# Shaping a nanobody against a RelE/ParE family toxin

Our target was a type II toxin-antitoxin system RelE/ParE family toxin from Bacteroidota: MKSGFNIIWSDEAKNNLLCIIDYFETNWNEKGLRNFFEKFEKTLQLISQNPQIFRLTNKRKNVRKCVFSKQTSIYYKFENNKVYLITLFDNRQNPKRLKILKVK

Our starting binder was this nanobody: QVQLQESGGGLVQAGSSLRLACAATGSISSFLSTGWYRQAPGKQRGMVAIIYPAGLTEYADSVKGRFTISRDNAKNTVYLQMNSLKPEDTATYYCHAEIFRGDGNVRGRTEYWGQGTQVTVSS

Folding the sequences together gives this model.
């Protein structure tokens, strides 16, 4: 608890992860999925310990963006010793599911 | 080939706790998901809890707050801590794993099931 912020998953971020897994499966890319999870876990650990490390992308909502890869970005905010994972955007996942979760 | 071996079931009184363990052969780092399903007599097999490699967990509504799934990669084992057991938790509990095998082929998810362990909760 003292060594890092607690990670809180939004429903949207949970669904995004499942879609990313589905993408790797559909493309028969086991090595890519393993590499994704290794990097993802390390990146979450970094954010947990130093949540201000990535730049703000929306000052009004205090949202930060981690450009994880060419295809994947992690959107989060933090406060009160918690990191809130808002969205995992990946241009390889189903765009329809992503747009459904973004209400104007 | 992956083999799953459950342990920790038994007969307990309502309000008691049990911890189920599912030991896997092969590295669980290759697993898309590992989890627990249960089946009571006359019922369909239903999801209880799932854990993903990134530590994301999901629970059936009927067990939220009472059950906790966890994994120990060093022991290649997934655990289900069951607290505040109720008679309606009585079932055979099955360990389930999904492994994605993709080496550029048309292969997809492969499912593995354990033999099951009986949990019986008496009033």
């Amino acid at each position: 608890m003292k060594s890092g912020f607690n990670i809180i998953w939004s429903d949207e971020a949970k669904n995004n992860l499942l879609c990313i897994i589905d993408y790797f499966e559909t493309n028969w890319n086991e090595k890519g999925l393993r590499n994704f999870f290794e990097k993802f876990e390390k990146t979450l650990q970094l954010i947990s310990q130093n949540p201000q490390i990535f730049r703000l992308t929306n000052k009004r909502k205090n949202v930060r963006k981690c450009v994880f890869s060419k295809q994947t970005s992690i959107y989060y905010k933090f406060e009160n010793n918690k990191v809130y994972l808002i969205t995992l955007f990946d241009n390889r996942q189903n765009p329809k599911r992503l747009k459904i979760l973004k209400v104007k | 080939q992956v083999q799953l071996q459950e342990s920790g079931g038994g007969l307990v009184q309502a309000g008691s706790s049990l911890r189920l363990a599912c030991a896997a052969t092969g590295s669980i780092s290759s697993f898309l998901s590992t989890g627990w399903y249960r089946q009571a007599p006359g019922k369909q097999r239903g999801m209880v809890a799932i854990i993903y490699p990134a530590g994301l967990t999901e629970y059936a509504d009927s067990v939220k707050g009472r059950f906790t799934i966890s994994r120990d990669n060093a022991k290649n084992t997934v655990y289900l801590q069951m607290n505040s057991l109720k008679p309606e938790d009585t079932a055979t509990y099955y360990c389930h794993a999904e492994i994605f095998r993709g080496d550029g082929n048309v292969r997809g998810r492969t499912e593995y099931w354990g033999q099951g362990t009986q949990v019986t909760v008496s009033s």

The site was largely helical, with a hydrophobic stretch formed by target L17, L18, I21, L33, F37 and F40. Target W9 lay on a strand and W28 in a loop, while K14, E25, E30, R34 and E41 supplied charges. Numbering runs sequentially along each chain, without an antibody scheme. Every structure and binding outcome here was computed from models of the complex, and none was measured.

## CDR1 and the CDR3 arginines

The first trial paired S29G in CDR1 with V106R in CDR3. S29 had no lasting contact, and V106 only grazed target W28. Predicted affinity was higher, and this became the current lead. G29 brushed target E30 and R34, R106 found no regular partner, and binder S30 gained a backbone hydrogen bond to target E30. Glycine may have let CDR1 adjust, though neither substitution was tested alone.

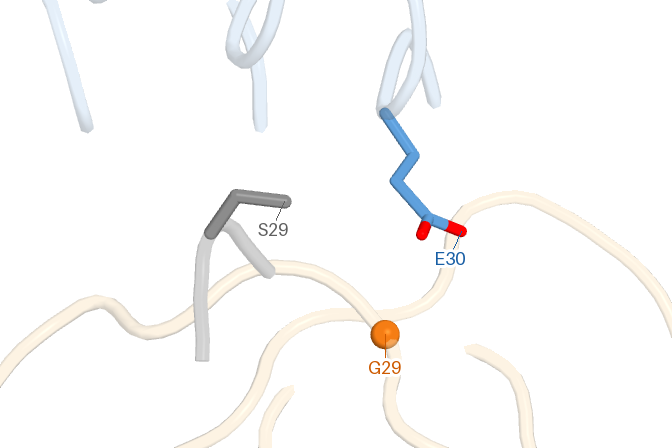
S29G beside target E30, with the old binder laid onto the new pose; in close-ups, old side chains are gray, new ones orange and target residues blue. Only one of the repeated predictions is pictured each time, with dashes for its possible hydrogen bonds; the text counts only contacts that most of the models share.

Next came R101N, R107V and R109E in CDR3. R101 skimmed target W28 and E30, R107 rested against W28, and R109 formed a salt bridge with target E25. The variant came out far behind in the prediction. It had no reliable pose, but removing three positive charges and putting a carboxylate near E25 plausibly clashed with this acidic patch.

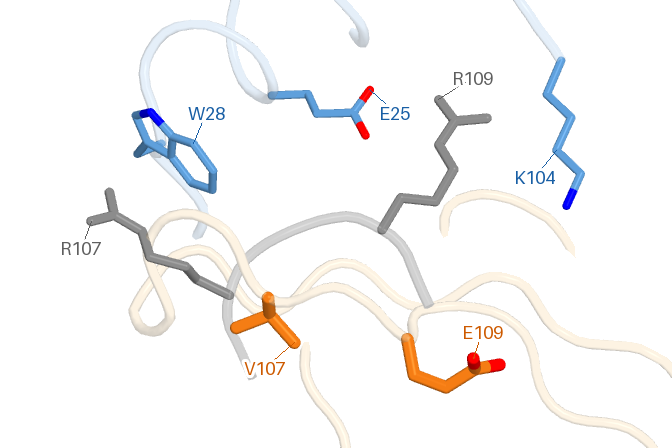
R109E and R107V laid onto the earlier pose, with target E25, W28 and K104.

S30L replaced the CDR1 serine that touched target E30 and made a backbone hydrogen bond to it. The modelled interaction got stronger, and leucine was kept. It reached target L33, R34 and F37, probably burying greasy surface that serine was too small to cover. Binder L32, F100 and R106 also gained contacts with target F37, L33 and W28 respectively, while binder Y52 let go of target L18.

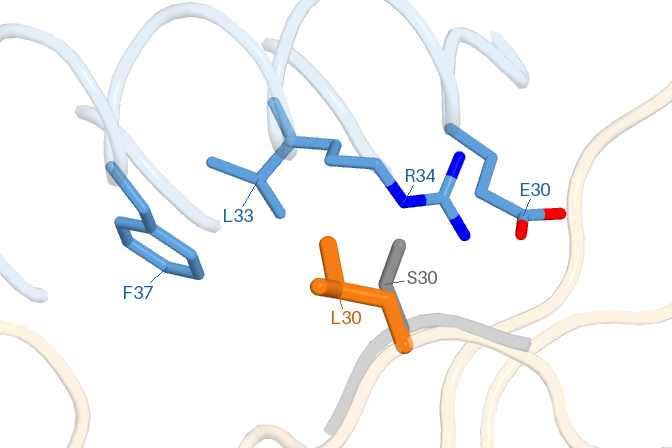
S30L among target E30, L33, R34 and F37.

## Around target F37 and W28

L30M and the CDR2 substitution P53M followed. L30 lay against target L33, R34 and F37, and P53 against F37. Predicted affinity was lower, so both were dropped. M30 kept the same partners and M53 added target I21 and L33. Binder A54 gained target F37 while binder L32 lost it. Two flexible methionines may have cost more to order than their wider reach repaid.

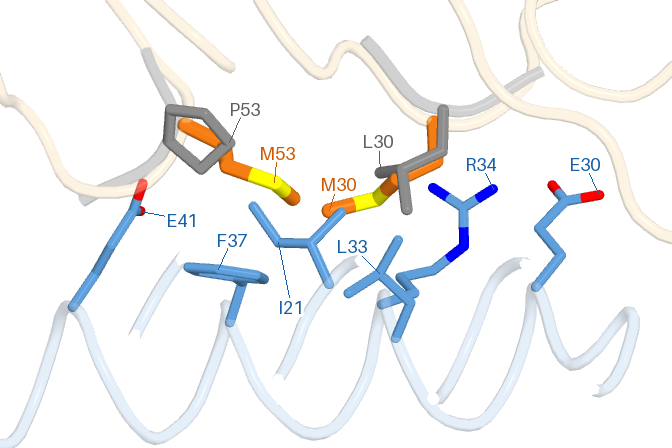
L30M and P53M with target I21, E30, L33, R34, F37 and E41.

D103E and G108H changed two CDR3 residues at the fringe of target W28. The pair was predicted to be harmful and was set aside. Both new side chains still only grazed W28, while binder L32 lost target F37 and binder F100 lost target N29. The extra bulk perhaps shifted the loops without adding useful surface.

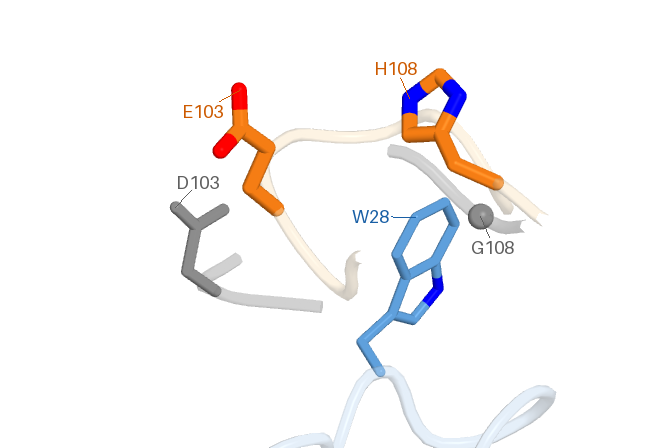
G108H and D103E near target W28.

Then F100Y was combined with D103G. In CDR3, F100 spanned target E25, W28, N29, E30 and L33, whereas D103 just brushed W28. The modelled interaction got weaker, and the current lead stood. Y100 retained only E25 and E30, G103 stayed marginal, and binder L32 lost target F37. Tyrosine's hydroxyl may have fitted poorly, or glycine may have loosened the loop.

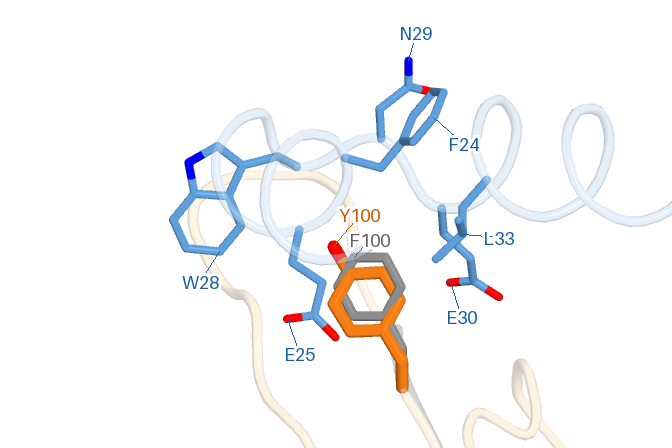
F100Y with target F24, E25, W28, N29, E30 and L33.

## CDR2 and CDR1 along the hydrophobic stretch

Another trial joined G29N to L56Y. G29 lightly touched target E30 and R34, and L56 in CDR2 nestled against target W9 and K14. Predicted affinity was far lower, and neither was kept. The variant could not be placed with confidence, so crowding by tyrosine and lost flexibility in CDR1 remained guesses.

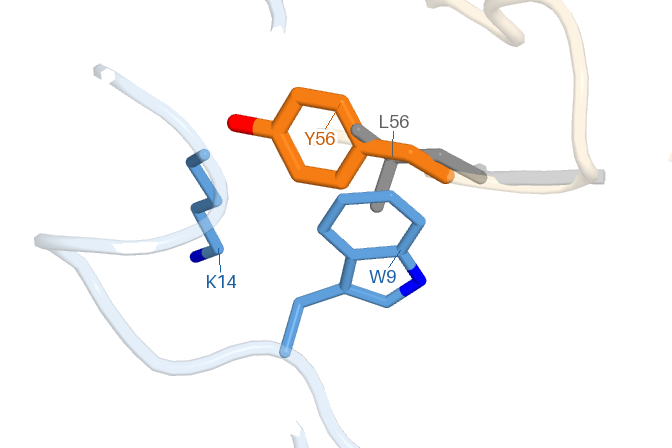
L56Y beside target W9 and K14.

P53Y, on its own, replaced the proline lying against target F37. Predicted affinity was about unchanged, and proline stayed. Y53 also met F37, but binder F100 lost target N29 and L33, binder R106 lost target W28, and binder D103 approached the like charge of target E30. A larger ring apparently offered no net benefit.

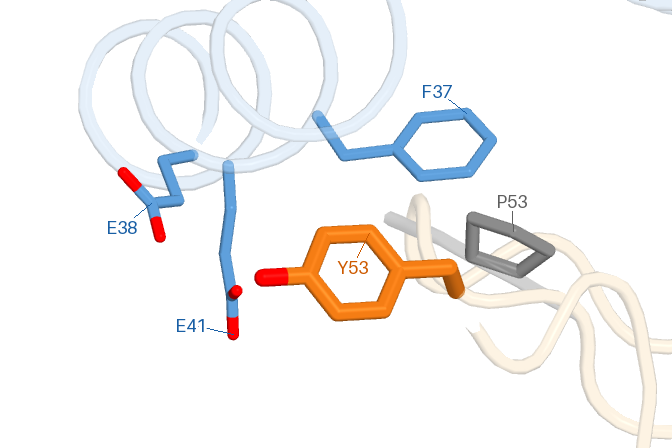
P53Y with target F37, E38 and E41.

Back in CDR1 came L30Q and L32I. L30 covered target L33, R34 and F37, while L32 leaned on target I21 and F37. This pair came out ahead in the prediction and entered the current lead. Q30 kept leucine's partners, and I32 only skimmed target I21, E25 and L33. Binder F100 lost target N29 and L33, but binder D103 gained backbone-mediated hydrogen bonds with target E30 despite their like charges. Those bonds may have helped, since the CDR1 contacts did not explain the gain.

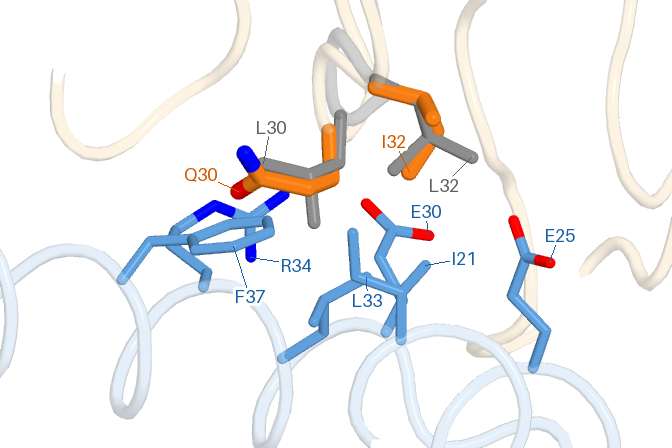
L30Q and L32I with target I21, E25, E30, L33, R34 and F37.

## Near target E30 and E41

D103V, R106K and G108R arrived together in CDR3. D103 was hydrogen-bonded to target E30 and K31, R106 lay against target W28, and G108 grazed that ring. The trio was predicted to destabilize the complex greatly and was discarded. V103 and R108 had no persistent partners, and K106 hardly reached W28. Binder R107 gained target E25 and a salt bridge to target D22, suggesting a rearranged loop that failed to make up for its losses.

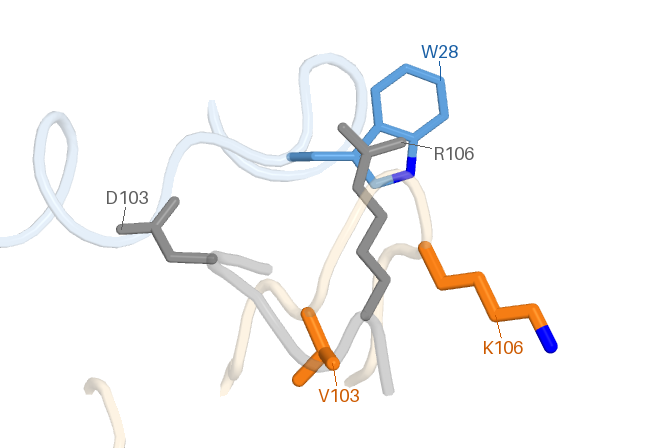
D103V and R106K near target W28, with the old binder laid onto the new pose.

Q30L was then tried with F31L in CDR1. Q30 contacted target L33, R34 and F37, and F31 merely brushed F37. The pair was predicted to be harmless but no real improvement, so it was not adopted. Both leucines kept their predecessors' contacts. Binder I32 gained target F37 and binder R107 gained target W28, perhaps offsetting the lost hydrogen bonds between binder D103 and target E30.

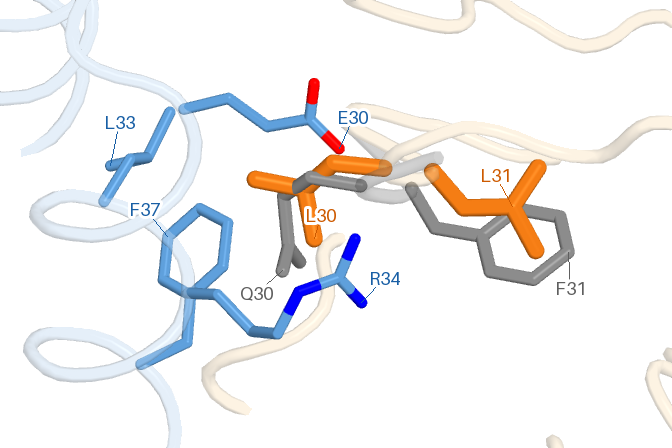
Q30L and F31L with target E30, L33, R34 and F37.

The next trial spanned all three loops with Q30L, P53R and N105P. Q30 still met target L33, R34 and F37, P53 met F37, and N105 had no regular partner. Predicted affinity was higher, and all three were carried forward. L30 added target E30, while P105 stayed off the interface. R53 kept F37 and formed a salt bridge with target E41, although it sat near the positive target R34.

Elsewhere, binder I32, Y52 and A54 gained target F37, L18 and L17 respectively, while binder A54 and D103 lost their hydrogen bonds to target E41 and E30. Arginine plausibly suited this spot, with its stem against a ring and its tip near an acid, but its contribution was not isolated.

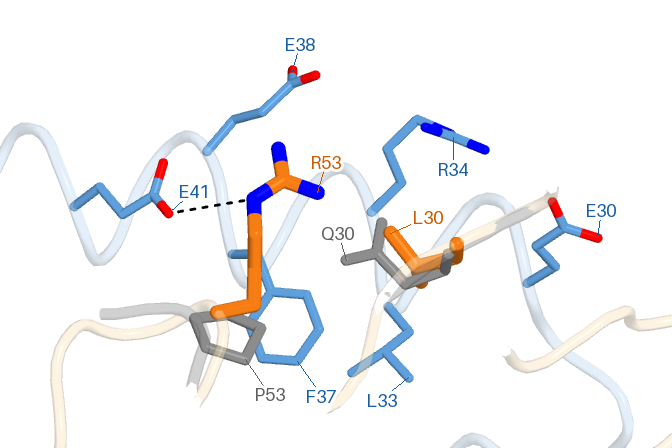
Q30L and P53R with target E30, L33, R34, F37, E38 and E41.

## Target I21 and the two tryptophans

I32W and G108L enlarged two residues: I32 sat against target I21 and F37, and G108 at the edge of target W28. The modelled interaction got much weaker, leaving the current lead in place. No trustworthy pose emerged. Tryptophan may have been too large, or CDR3 may have needed its glycine.

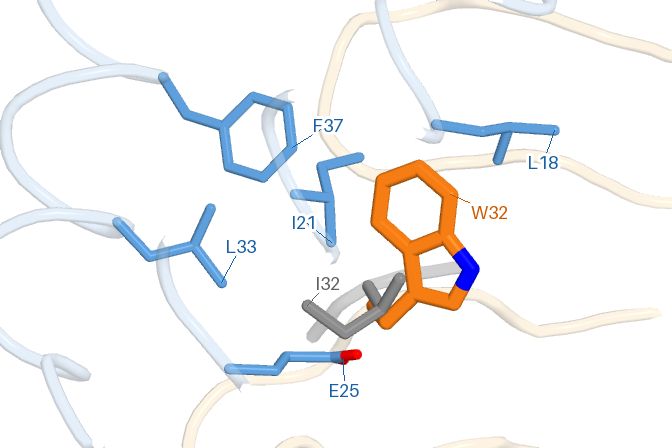
I32W among target L18, I21, E25, L33 and F37.

L56G came with F100Y. L56 contacted target W9, K14 and L17, and F100 contacted target E25, W28 and E30. This variant fell far behind in the prediction and was dropped. Its pose was too uncertain to read, but glycine presumably left leucine's patch uncovered, and tyrosine may have added to the cost.

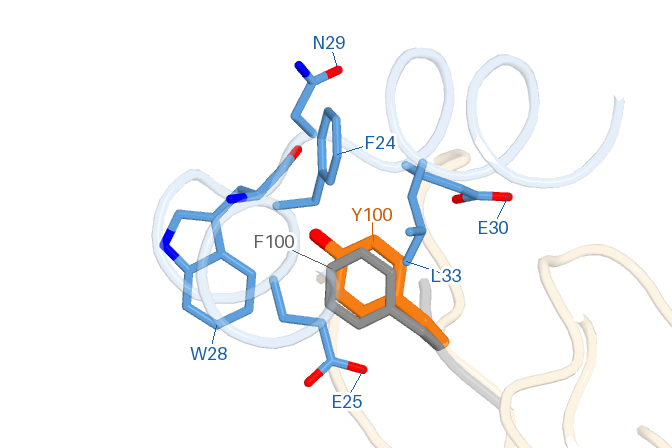
F100Y laid onto the earlier pose, with target F24, E25, W28, N29, E30 and L33.

## CDR2 between target L18 and E41

G29Y, L30Q and Y52F were tried together. G29 grazed target E30 and R34, L30 covered those plus L33 and F37, and Y52 in CDR2 rested on target L18. Predicted affinity was much lower, and none was retained. F52 kept L18, but Y29 and Q30 made no lasting contact, and binder I32 lost target F37. Because glutamine had been tolerated earlier, the bulky Y29 was a reasonable suspect for displacing CDR1.

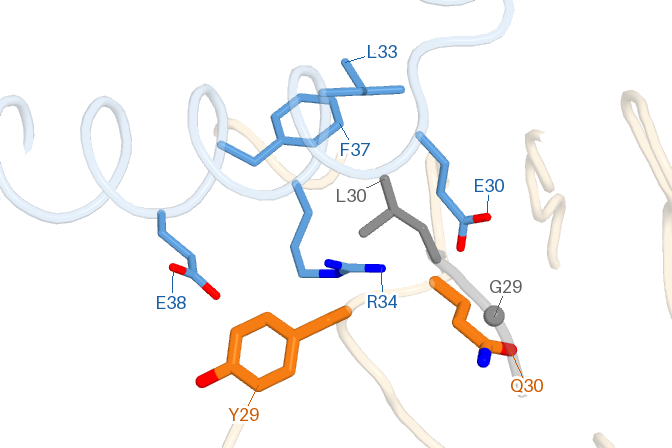
L30Q and G29Y with target E30, L33, R34, F37 and E38.

Y52I and R107F replaced residues that leaned on target L18 and W28 respectively. They were predicted to be very harmful and were left out. I52 only skimmed target L18 and I21, while F107 held W28. Binder L30 lost target E30, and binder A54 traded target F37 for a backbone hydrogen bond to target E41. Losing either the ring at 52 or the charge at 107 could have been responsible.

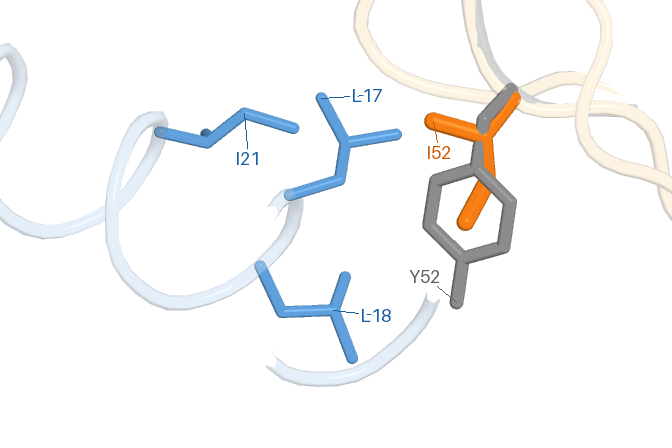
Y52I beside target L17, L18 and I21.

R53L was paired with E98V in CDR3. R53 touched target F37 and formed its salt bridge with target E41, while E98 had no steady partner. The modelled interaction got weaker, so the current lead held. L53 met target I21, L33 and F37, and V98 remained out of contact. Binder L30 lost target E30 and F37, and binder I32 lost target I21. Leucine gave up the salt bridge and may have competed with CDR1, though an indirect effect of V98 was also possible.

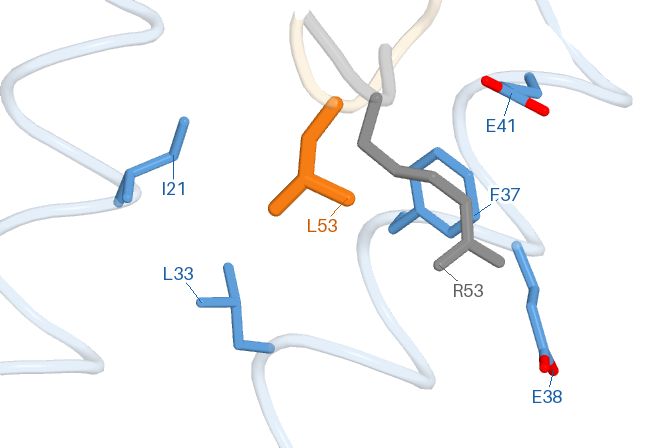
R53L with target I21, L33, F37, E38 and E41.

## The whole interface

The best design carried S29G, S30L, L32I, P53R, N105P and V106R. It came out far ahead of the start in the prediction, with moderate confidence in its modelled interface.

Its sequence was: QVQLQESGGGLVQAGSSLRLACAATGSIGLFISTGWYRQAPGKQRGMVAIIYRAGLTEYADSVKGRFTISRDNAKNTVYLQMNSLKPEDTATYYCHAEIFRGDGPRRGRTEYWGQGTQVTVSS

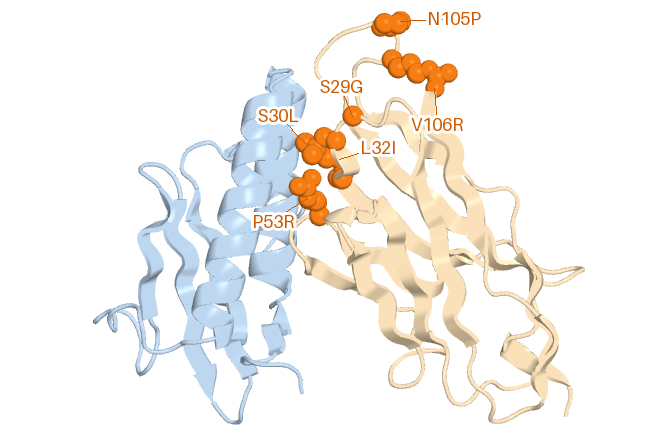
The whole final complex, with the target pale blue, the binder pale orange and side chains that differ from the start as orange spheres.

So what did this target want? In CDR1, the predictions favored a side chain at binder position 30 long enough to cover target L33, R34 and F37. Leucine had the clearest support, although glutamine could serve. They also favored glycine at 29 and a medium aliphatic residue at 32.

In CDR2, the favored arrangement put a ring at 52 against target L18, arginine at 53 between target F37 and E41, and leucine at 56 over target W9, K14 and L17. Binder A54 and E58, never varied, added hydrophobic contact and a salt bridge to target K14 respectively. In CDR3, F100 and R107 lay against target W28, the G102 backbone bonded to target E30, and R109 paired with target E25.

The predictions went against variants with more bulk at binder 29 or 108, tryptophan at 32, tyrosine at 100, glycine or tyrosine at 56, or the arginines stripped from 107 and 109. Each of those warnings came from combined substitutions, so none was pinned on a single residue.